Substitutions in a minibinder against corrinoid adenosyltransferase

The target was corrinoid adenosyltransferase from Chloroflexota.

Target sequence (possibly a single domain): MLKIYTRTGDNGDTHLLFGEKVSKDNIRCEVYGLLDTVNSYLGMARAVINDKYITSIILDIQNDIFVISTEISVSNKNHHKLNPAKWGLDLINKDSILKIESLIDSFDKKINLKPKFVFPGSNIKSSSIDISRTQLRSAERILANLNKKEKLINQNIPKYINRLSDLLFYLARSQEDEQERVYFESDKKGE

Starting binder sequence: SALDELKDLLKEIIEKLIKKAKDMKDDQKILKKLLKKLKKTDDFDDFAGIFFKAFKVRRKVVPDEDAAEFFSLQKLIIAAPQ

Modelled complex:
């Protein structure tokens, strides 16, 4: 009988991809775990959003998160085992980032925001994306620490994650009517 | 073995994709080759390569479906003794 779980991690240890044994509190495991959480919240967003254009963008983001999670789960010494020519896996690259930036630019033109901080919670659709965004920012902070300790082989990952945070902000706003959007009171220099 | 269990799960995924790729001859041919390689492999690195190639083809064959099965298997692959 096939099981969903194993007991190999019960002693506080786990593995990176390709067999490297590490503690569960390893910084790569922490980033991977936060990305798993982001993916779960994005899945909830797809469950509550009816707009197929928006849900298709979210699906594509989730596919990129799968790739990033794979890359993060591999130590630098084993990164060569992800050889794209051998396995056909397209690692996160400049085109991945350009696609995110193009989407940001498109939504920025469509959404007329006041120069104020937005207060999350206007509706379930935008809230589901905002919680995904805040979890992604947590992953980004840990990823920055990882990159300081072990310079990541693929520097497109931190860039992609940074841009994705901005895209998720705009995707959340796209699910709100202007009249339901709530802003924090702010001044112009604190935005 | 852990690898044999992982191979069974990936086999089921690839077989579903082959059916969904009925009108996509080149992609279906790739998936059939992956299934043959999967049956022969006893090496974890080769298994991982087959898994990642299958994920890439899935993005083409079913671009409007989620990758839930691949995310689940990824977690098992990372957790498995290797």
């Amino acid at each position: 009988m096939l099981k969903i779980y194993t007991r190999t991690g019960d002693n506080g240890d786990t593995h990176l991809l390709f067999g490297e044994k590490v503690s569960k509190d390893n910084i790569r495991c922490e980033v991977y775990g936060l990305l798993d959480t982001v993916n779960s919240y994005l899945g909830m967003a797809r469950a509550v959003i009816n707009d197929k254009y928006i849900t298709s963008i979210i699906l594509d983001i989730q596919n990129d998160i799968f790739v990033i999670s794979t890359e993060i789960s591999v130590s630098n010494k084993n990164h060569h085992k992800l050889n794209p020519a051998k396995w056909g896996l397209d690692l996160i690259n400049k085109d991945s980032i350009l696609k995110i930036e193009s989407l940001i630019d498109s939504f920025d033109k469509k959404i007329n925001l006041k120069p104020k901080f937005v207060f999350p919670g206007s509706n379930i659709k935008s809230s589901s994306i905002d919680i995904s965004r805040t979890q992604l920012r947590s992953a980004e902070r840990i990823l920055a620490n990882l990159n300081k300790k072990e310079k990541l082989i693929n520097q497109n990952i931190p860039k992609y994650i940074n841009r994705l945070s901005d895209l998720l902000f705009y995707l959340a706003r796209s699910q709100e009517d202007e009249q339901e959007r709530v802003y924090f009171e702010s001044d112009k220099k604190g935005e | 073995s852990a690898l044999d269990e992982l191979k069974d799960l990936l086999k089921e995924i690839i077989e579903k994709l082959i059916k969904k790729a009925k009108d996509m001859k080149d992609d279906q041919k790739i998936l059939k080759k992956l299934l043959k390689k999967l049956k022969k492999t006893d090496d974890f690195d080769d298994f991982a390569g087959i898994f990642f190639k299958a994920f890439k083809v899935r993005r083409k064959v079913v671009p409007d479906e989620d990758a839930a099965e691949f995310f689940s298997l990824q977690k098992l692959i990372i957790a498995a003794p290797q």

All structures here were computed models of the binder with its target, and all binding outcomes were predicted from them, not measured.

1. Phe71Trp enlarged a ring in binder helix 4 that lay against target Asn39, Gln62, Ile65 and Phe66. The modelled interface deteriorated, so the starting design remained the running best. The tryptophan kept only target Gln62 and Phe66, and the binder's neighbouring Phe70 lost contact with Phe66. With its surroundings unchanged, the larger ring apparently could not settle into the site.

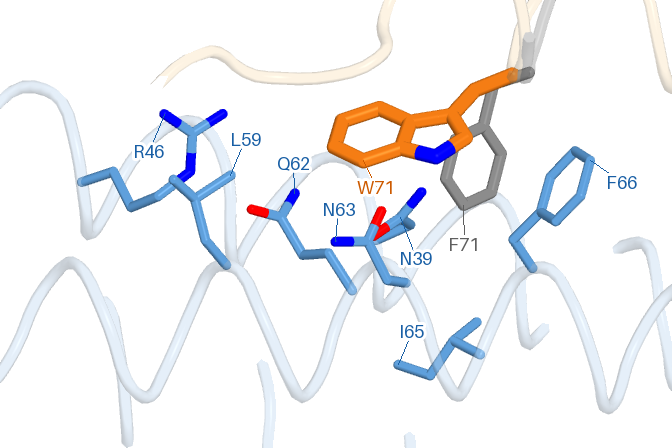
Phe71Trp near target Asn39, Gln62, Ile65 and Phe66, with the old side chain gray, the new one orange and target residues blue. The close-ups each come from a single predicted structure, whose polar contacts are dashed; the text follows the consensus of the predictions, so the two can differ.

2. Ala48Leu lengthened a side chain in binder helix 3 that touched target Trp87. The modelled interface improved, and the substitution was carried forward. Leucine reached both Trp87 and Phe18 of the target, probably filling space between these aromatic residues that a methyl group left open. Binder Asp45 also traded its contact with target Phe18 for a salt bridge to Lys86 and hydrogen bonds to Trp87.

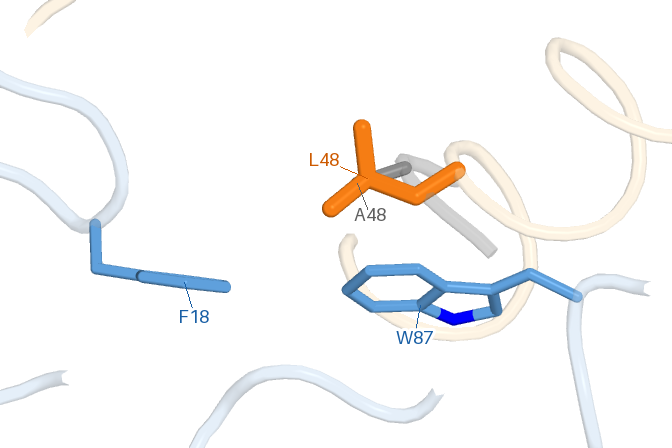
Ala48Leu with target Phe18 and Trp87.

3. Phe44Tyr, Leu48Phe, Arg58Lys and Arg59Leu all fell in binder helix 3. Phe44 had rested on target Leu17 and Phe18, Leu48 on Phe18 and Trp87, and both arginines had met target Asn63, Arg58 through a hydrogen bond. The set was expected to reduce affinity and was dropped. Tyr44 and Lys58 made no lasting target contact, and binder Asp45 lost its salt bridge and hydrogen bonds. These losses may have outweighed the packing of Phe48 against target Leu17 and Phe18.

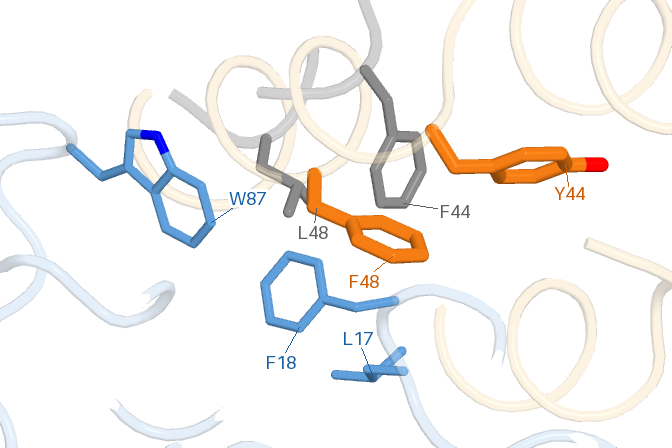
Leu48Phe and Phe44Tyr beside target Leu17, Phe18 and Trp87.

4. This trial combined Phe44Lys, Asp45Gln, Leu76Arg and Ala79Leu. Binder Phe44 had covered target Leu17 and Phe18, Asp45 had bonded to target Lys86 and Trp87, Leu76 had grazed target Ile4, and Ala79's backbone had hydrogen-bonded to target His15. The modelled interface deteriorated sharply against the running best. Lys44 and Arg76 found hydrogen bonds to the target backbone, but the salt bridges from binder positions 45 and 46 to target Lys86 disappeared. Removing both an aromatic ring and a well-placed negative charge plausibly explained the drop.

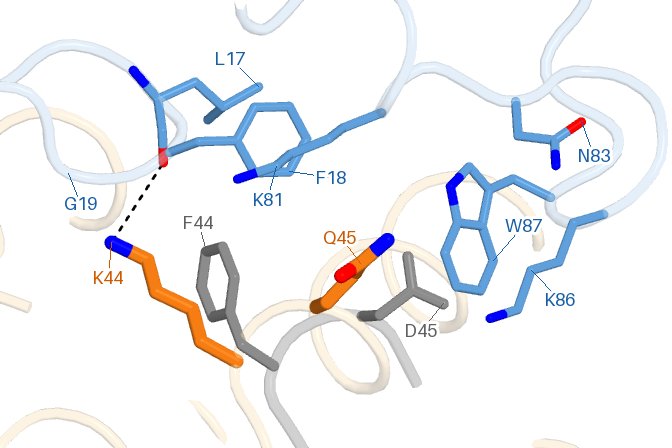
Asp45Gln and Phe44Lys with target Leu17, Phe18, Lys86 and Trp87.

5. Asp8Trp, Phe52Ile, Arg59Asn and Gln82Ile came next. Binder Phe52 had sat among target Phe66, Thr70, Trp87 and Leu89, Arg59 against target Asn63, and the terminal Gln82 against target Phe18 and Gly19. Asp8 had no regular partner. A large reduction in affinity was expected, and nothing was kept. The binder could not be placed reliably, so there were no new contacts to read. Loss of the well-surrounded Phe52 ring was one possible cause.

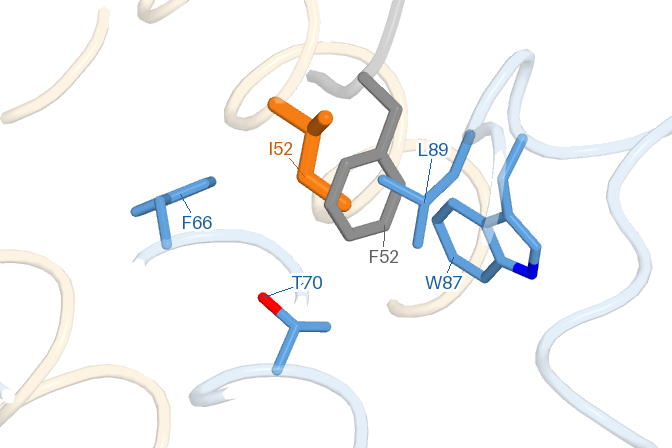
The Phe52Ile site among target Phe66, Thr70, Trp87 and Leu89.

6. Asp8Ala and Leu9Lys in binder helix 1 were joined by Phe55Lys and Gln74Gly. Asp8 had been free of steady contact, Leu9 had touched target Leu2, and Phe55 had lain on target Asn63 and Phe66. Gln74 had leaned on target Phe66 and hydrogen-bonded to its backbone and to Thr70. The modelled interface deteriorated severely, and the running best stood. No trustworthy arrangement emerged, perhaps because a charged lysine and a glycine were poor cover for target Phe66.

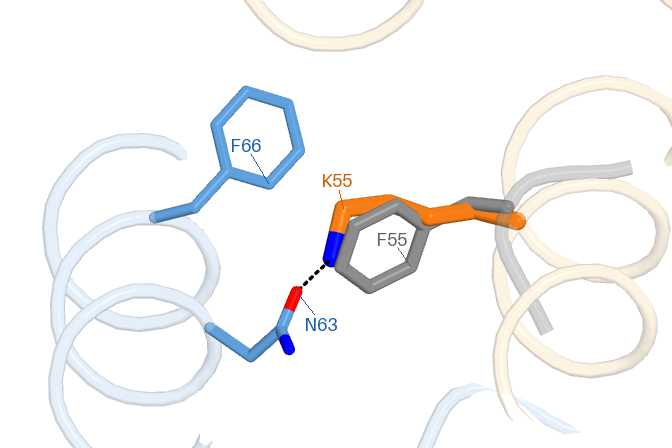
The Phe55Lys site next to target Asn63 and Phe66.

7. Asp8Ala and Leu9Lys were tried again, now with Phe71Trp and Gln74Leu. Of the helix 1 pair, only Leu9 had touched target Leu2. Binder Phe71 had met target Asn39, Ile65 and Phe66, and Gln74 had bonded to target Phe66 and Thr70. The combination was expected to enhance affinity and became the running best. Trp71 kept the old ring's partners and added target Asp36 and Ser69, Leu74 lay on Phe66 without the hydrogen bonds, and Ala8 and Lys9 both touched Leu2. Since Phe71Trp alone had hurt in trial 1, nearby Leu74 may have helped the indole fit, though no variant isolated that effect.

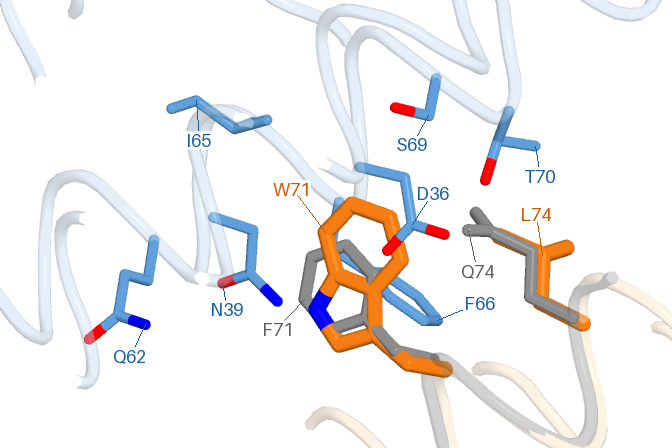
Phe71Trp and Gln74Leu with target Asp36, Asn39, Ile65, Phe66, Ser69 and Thr70.

8. Phe52Val, Arg58Thr, Arg59Asn and Asp66Lys changed binder helix 3 and the following loop. Phe52 had occupied the hydrophobic patch around target Phe66 and Trp87, and Arg58 had hydrogen-bonded to target Asn63. Arg59 and Asp66 had formed salt bridges with target Asp60 and Arg46, respectively. Predicted affinity fell steeply, and the set was discarded. The binder's position was uncertain, but valine probably underfilled the patch, and Lys66 would have brought a like charge toward target Arg46.

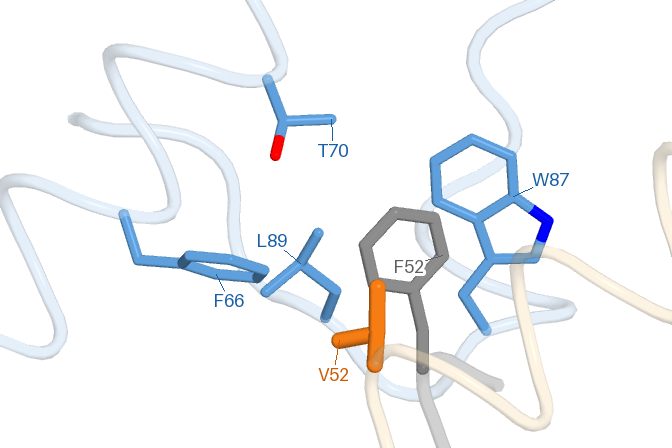
The Phe52Val site with target Phe66, Thr70, Trp87 and Leu89.

9. Glu5Ala, Asp66Pro, Trp71Phe and Ala79Gly were made together. Binder Glu5 had touched target Leu2, Asp66 had paired with target Arg46, Trp71 had lain between target Asp36 and Phe66, and Ala79 had bonded to target His15. The modelled interface deteriorated, leaving the running best in place. Pro66 touched Arg46 without a salt bridge, Phe71 exchanged target Asp36 and Ser69 for Gln62, and binder Phe44 came away from target Leu17 and Phe18. Gly79 retained the backbone bond. Several small losses may have added up.

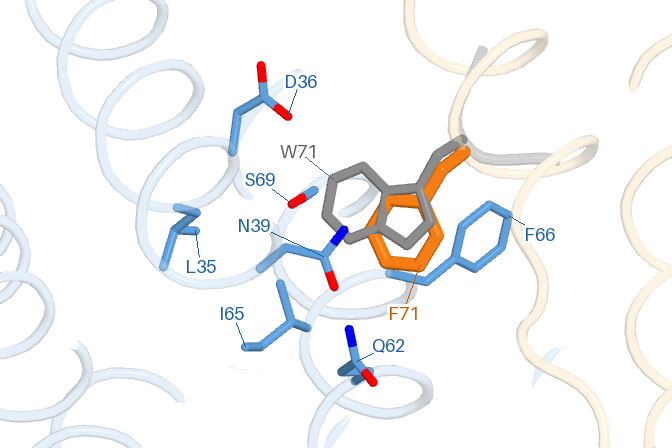
Trp71Phe among target Asp36, Asn39, Gln62, Ile65, Phe66 and Ser69.

10. Phe55Leu and Trp71Lys replaced binder rings that both touched target Phe66. In the binder's tail, Pro81Tyr altered a contact with target His15, and Gln82Trp one with target Phe18 and Gly19. Together they were expected to reduce affinity greatly and were not retained. The complex was too uncertain to interpret. Stripping aromatic surface from around Phe66 was a plausible cause, as was crowding at the tail.

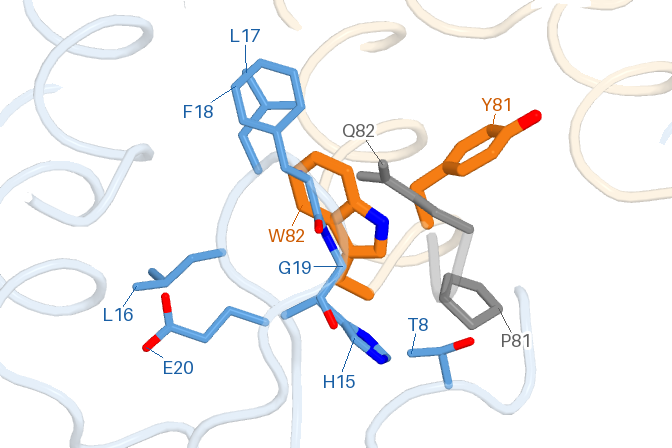
Gln82Trp and Pro81Tyr, overlaid on the earlier design's pose, near target His15, Phe18 and Gly19.

11. The substitutions were Phe52Met, Arg59Asn, Phe70Trp and Ile77Tyr. Binder Phe52 and Phe70 had both touched target Phe66, Arg59 had paired with target Asp60, and Ile77 had skimmed target Leu17. The modelled interface deteriorated markedly, with no dependable placement of the binder, and the running best held. As in trials 5 and 8, position 52 had lost its ring. Each of those sets also contained Arg59Asn, however, so the two effects could not be separated.

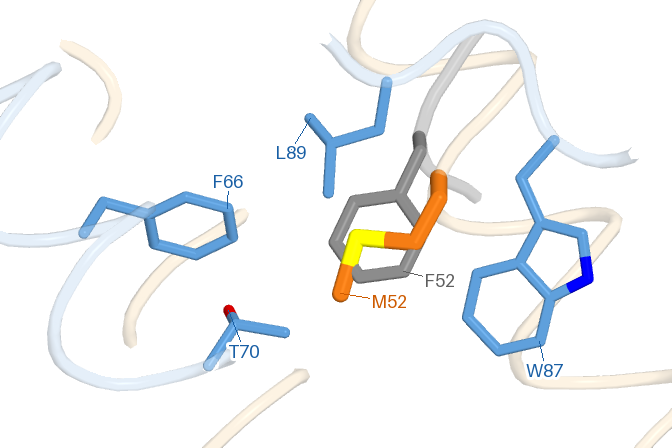
The Phe52Met site beside target Phe66, Thr70, Trp87 and Leu89.

12. Ile77Val trimmed a methyl group from a binder helix 4 residue that only brushed target Leu17. Expected affinity was essentially unchanged, and isoleucine stayed. Valine made the same glancing contact, suggesting that the extra carbon contributed little.

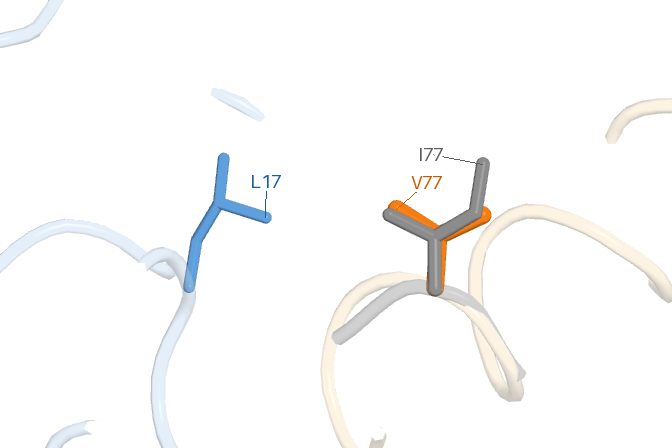
Ile77Val next to target Leu17.

13. Lys75Gly removed a binder helix 4 side chain that lay against target Asp36 and formed a salt bridge with it. This was expected to reduce affinity, so lysine was kept. Glycine had no stable target contact, and new packing of binder Ile78 against target Leu17 and Tyr32 did not compensate. The lost charge pair was the likely reason, although glycine also tends to destabilize helices.

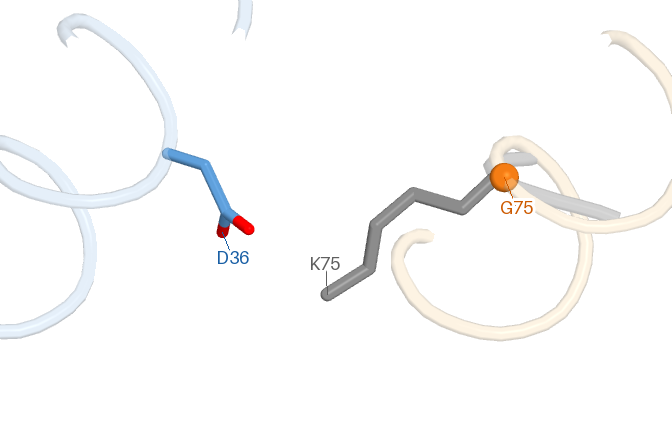
Lys75Gly opposite target Asp36.

14. Phe55Trp, Asp66Ala, Ala68Thr and Trp71Phe formed the next set. Binder Phe55 had touched target Asn63 and Phe66, Asp66 had paired with target Arg46, and Trp71 had stretched from target Phe66 to Asp36. Ala68 had no consistent partner. The modelled interface held about level, and the running best was not replaced. Trp55 kept the old contacts, Ala66 gave up the salt bridge, and Phe71 no longer reached target Asp36 or Ser69. Either those losses were cheap or the larger ring at 55 offset them.

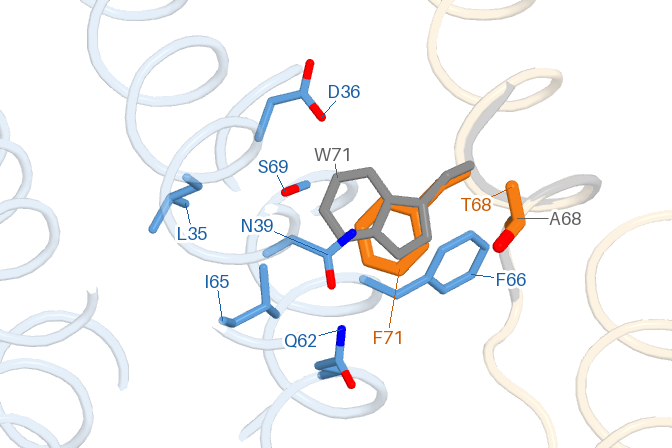
Trp71Phe and Ala68Thr with target Asp36, Asn39, Ile65, Phe66 and Ser69.

15. Glu5Tyr and Ala8Lys changed binder residues touching target Leu2, while Phe52Tyr changed the ring between target Phe66 and Trp87, and Phe55Ile the ring on target Asn63 and Phe66. The modelled interface deteriorated, and none was adopted. Tyr52 preserved its packing and added a hydrogen bond to target Thr70, and Tyr5 reached target Ile4. However, Ile55 fell short of target Asn63, and binder Arg58 lost its hydrogen bond there, which may have cost more than the additions gave.

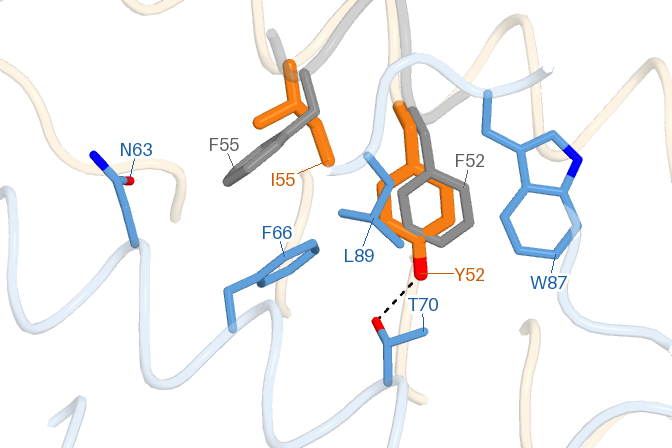
Phe52Tyr and Phe55Ile with target Asn63, Phe66, Thr70, Trp87 and Leu89.

16. Asp64Glu extended a binder loop residue in marginal contact with target Lys52 and Leu59. No real change in affinity was predicted, and aspartate remained. Glutamate merely grazed target Arg46 and Leu59, as might be expected of a conservative swap at the rim.

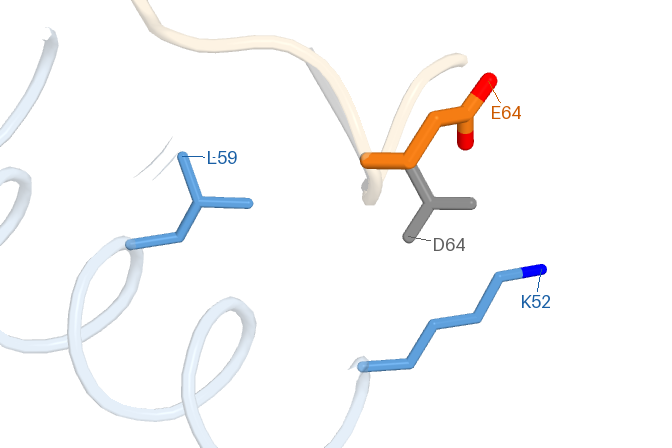
Asp64Glu near target Lys52 and Leu59.

17. Leu74Phe put a ring where the binder's leucine had rested on target Phe66. The substitution was expected to reduce affinity and was set aside. Phenylalanine reached further, touching target Leu17, Phe66, Thr70 and Ser73, but binder Phe44 lost target Leu17 and Phe18. The new ring may have competed with Phe44 for room near Leu17, gaining contact locally at a cost elsewhere.

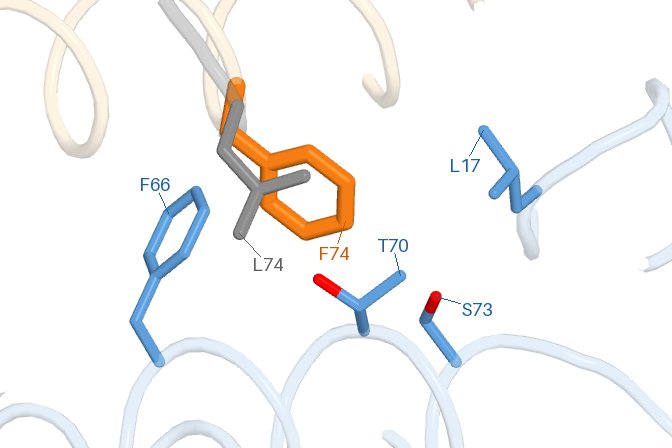
Leu74Phe among target Leu17, Phe66, Thr70 and Ser73.

18. Gly49Asn added a side chain where binder helix 3 passed lightly by target Trp87. The modelled interface deteriorated, so glycine stayed. Asparagine touched target Pro84, while binder Phe44 left target Leu17 and Phe18 and binder Asp45 stopped packing against target Lys86. The added bulk perhaps nudged this end of the helix out of position.

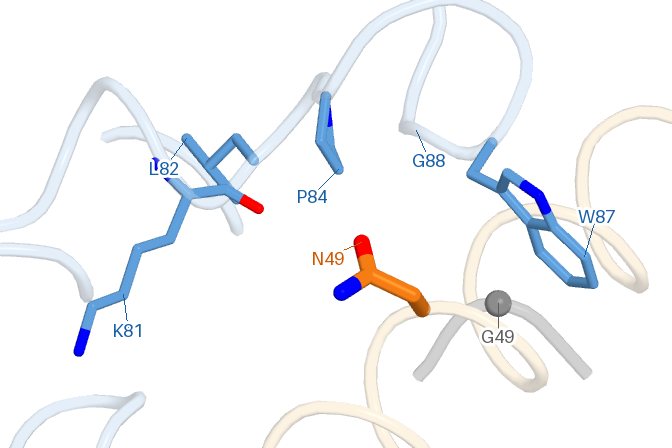
Gly49Asn near target Pro84, Trp87 and Gly88.

The best design overall came from trial 7 and carried Asp8Ala, Leu9Lys, Ala48Leu, Phe71Trp and Gln74Leu. Its interface was modelled with confidence, and its predicted binding was far better than that of the starting design.

Final binder sequence: SALDELKAKLKEIIEKLIKKAKDMKDDQKILKKLLKKLKKTDDFDDFLGIFFKAFKVRRKVVPDEDAAEFWSLLKLIIAAPQ

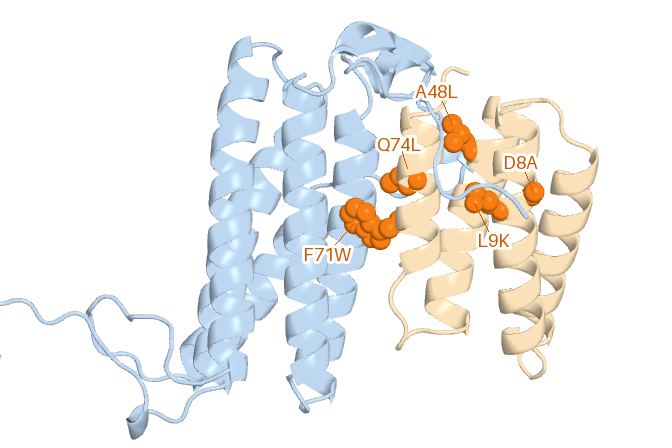
The whole final complex, with the target pale blue, the binder pale orange and side chains that differ from the start as orange spheres.

The predictions favored a binder whose helices 3 and 4 covered target Phe66 and Trp87 with hydrophobic side chains. Aromatic residues at binder positions 52 and 55 appeared central: every set that removed either ring fared worse, though neither was tested alone. Leucine suited position 48, between target Phe18 and Trp87, and was preferred to phenylalanine at 74. Position 71 took an aromatic ring, with tryptophan favored only as part of the set that included Leu74.

Around this core, the models favored binder Lys75 opposite target Asp36 and, less directly, Asp45 near target Lys86, Arg58 at target Asn63, and Phe44 on target Leu17 and Phe18. Binder positions 64 and 77 tolerated conservative swaps. The predictions argued against replacing the central rings with aliphatic or charged residues, removing the side chain at 75, and adding bulk at 49 or 74 that cost Phe44 its contacts.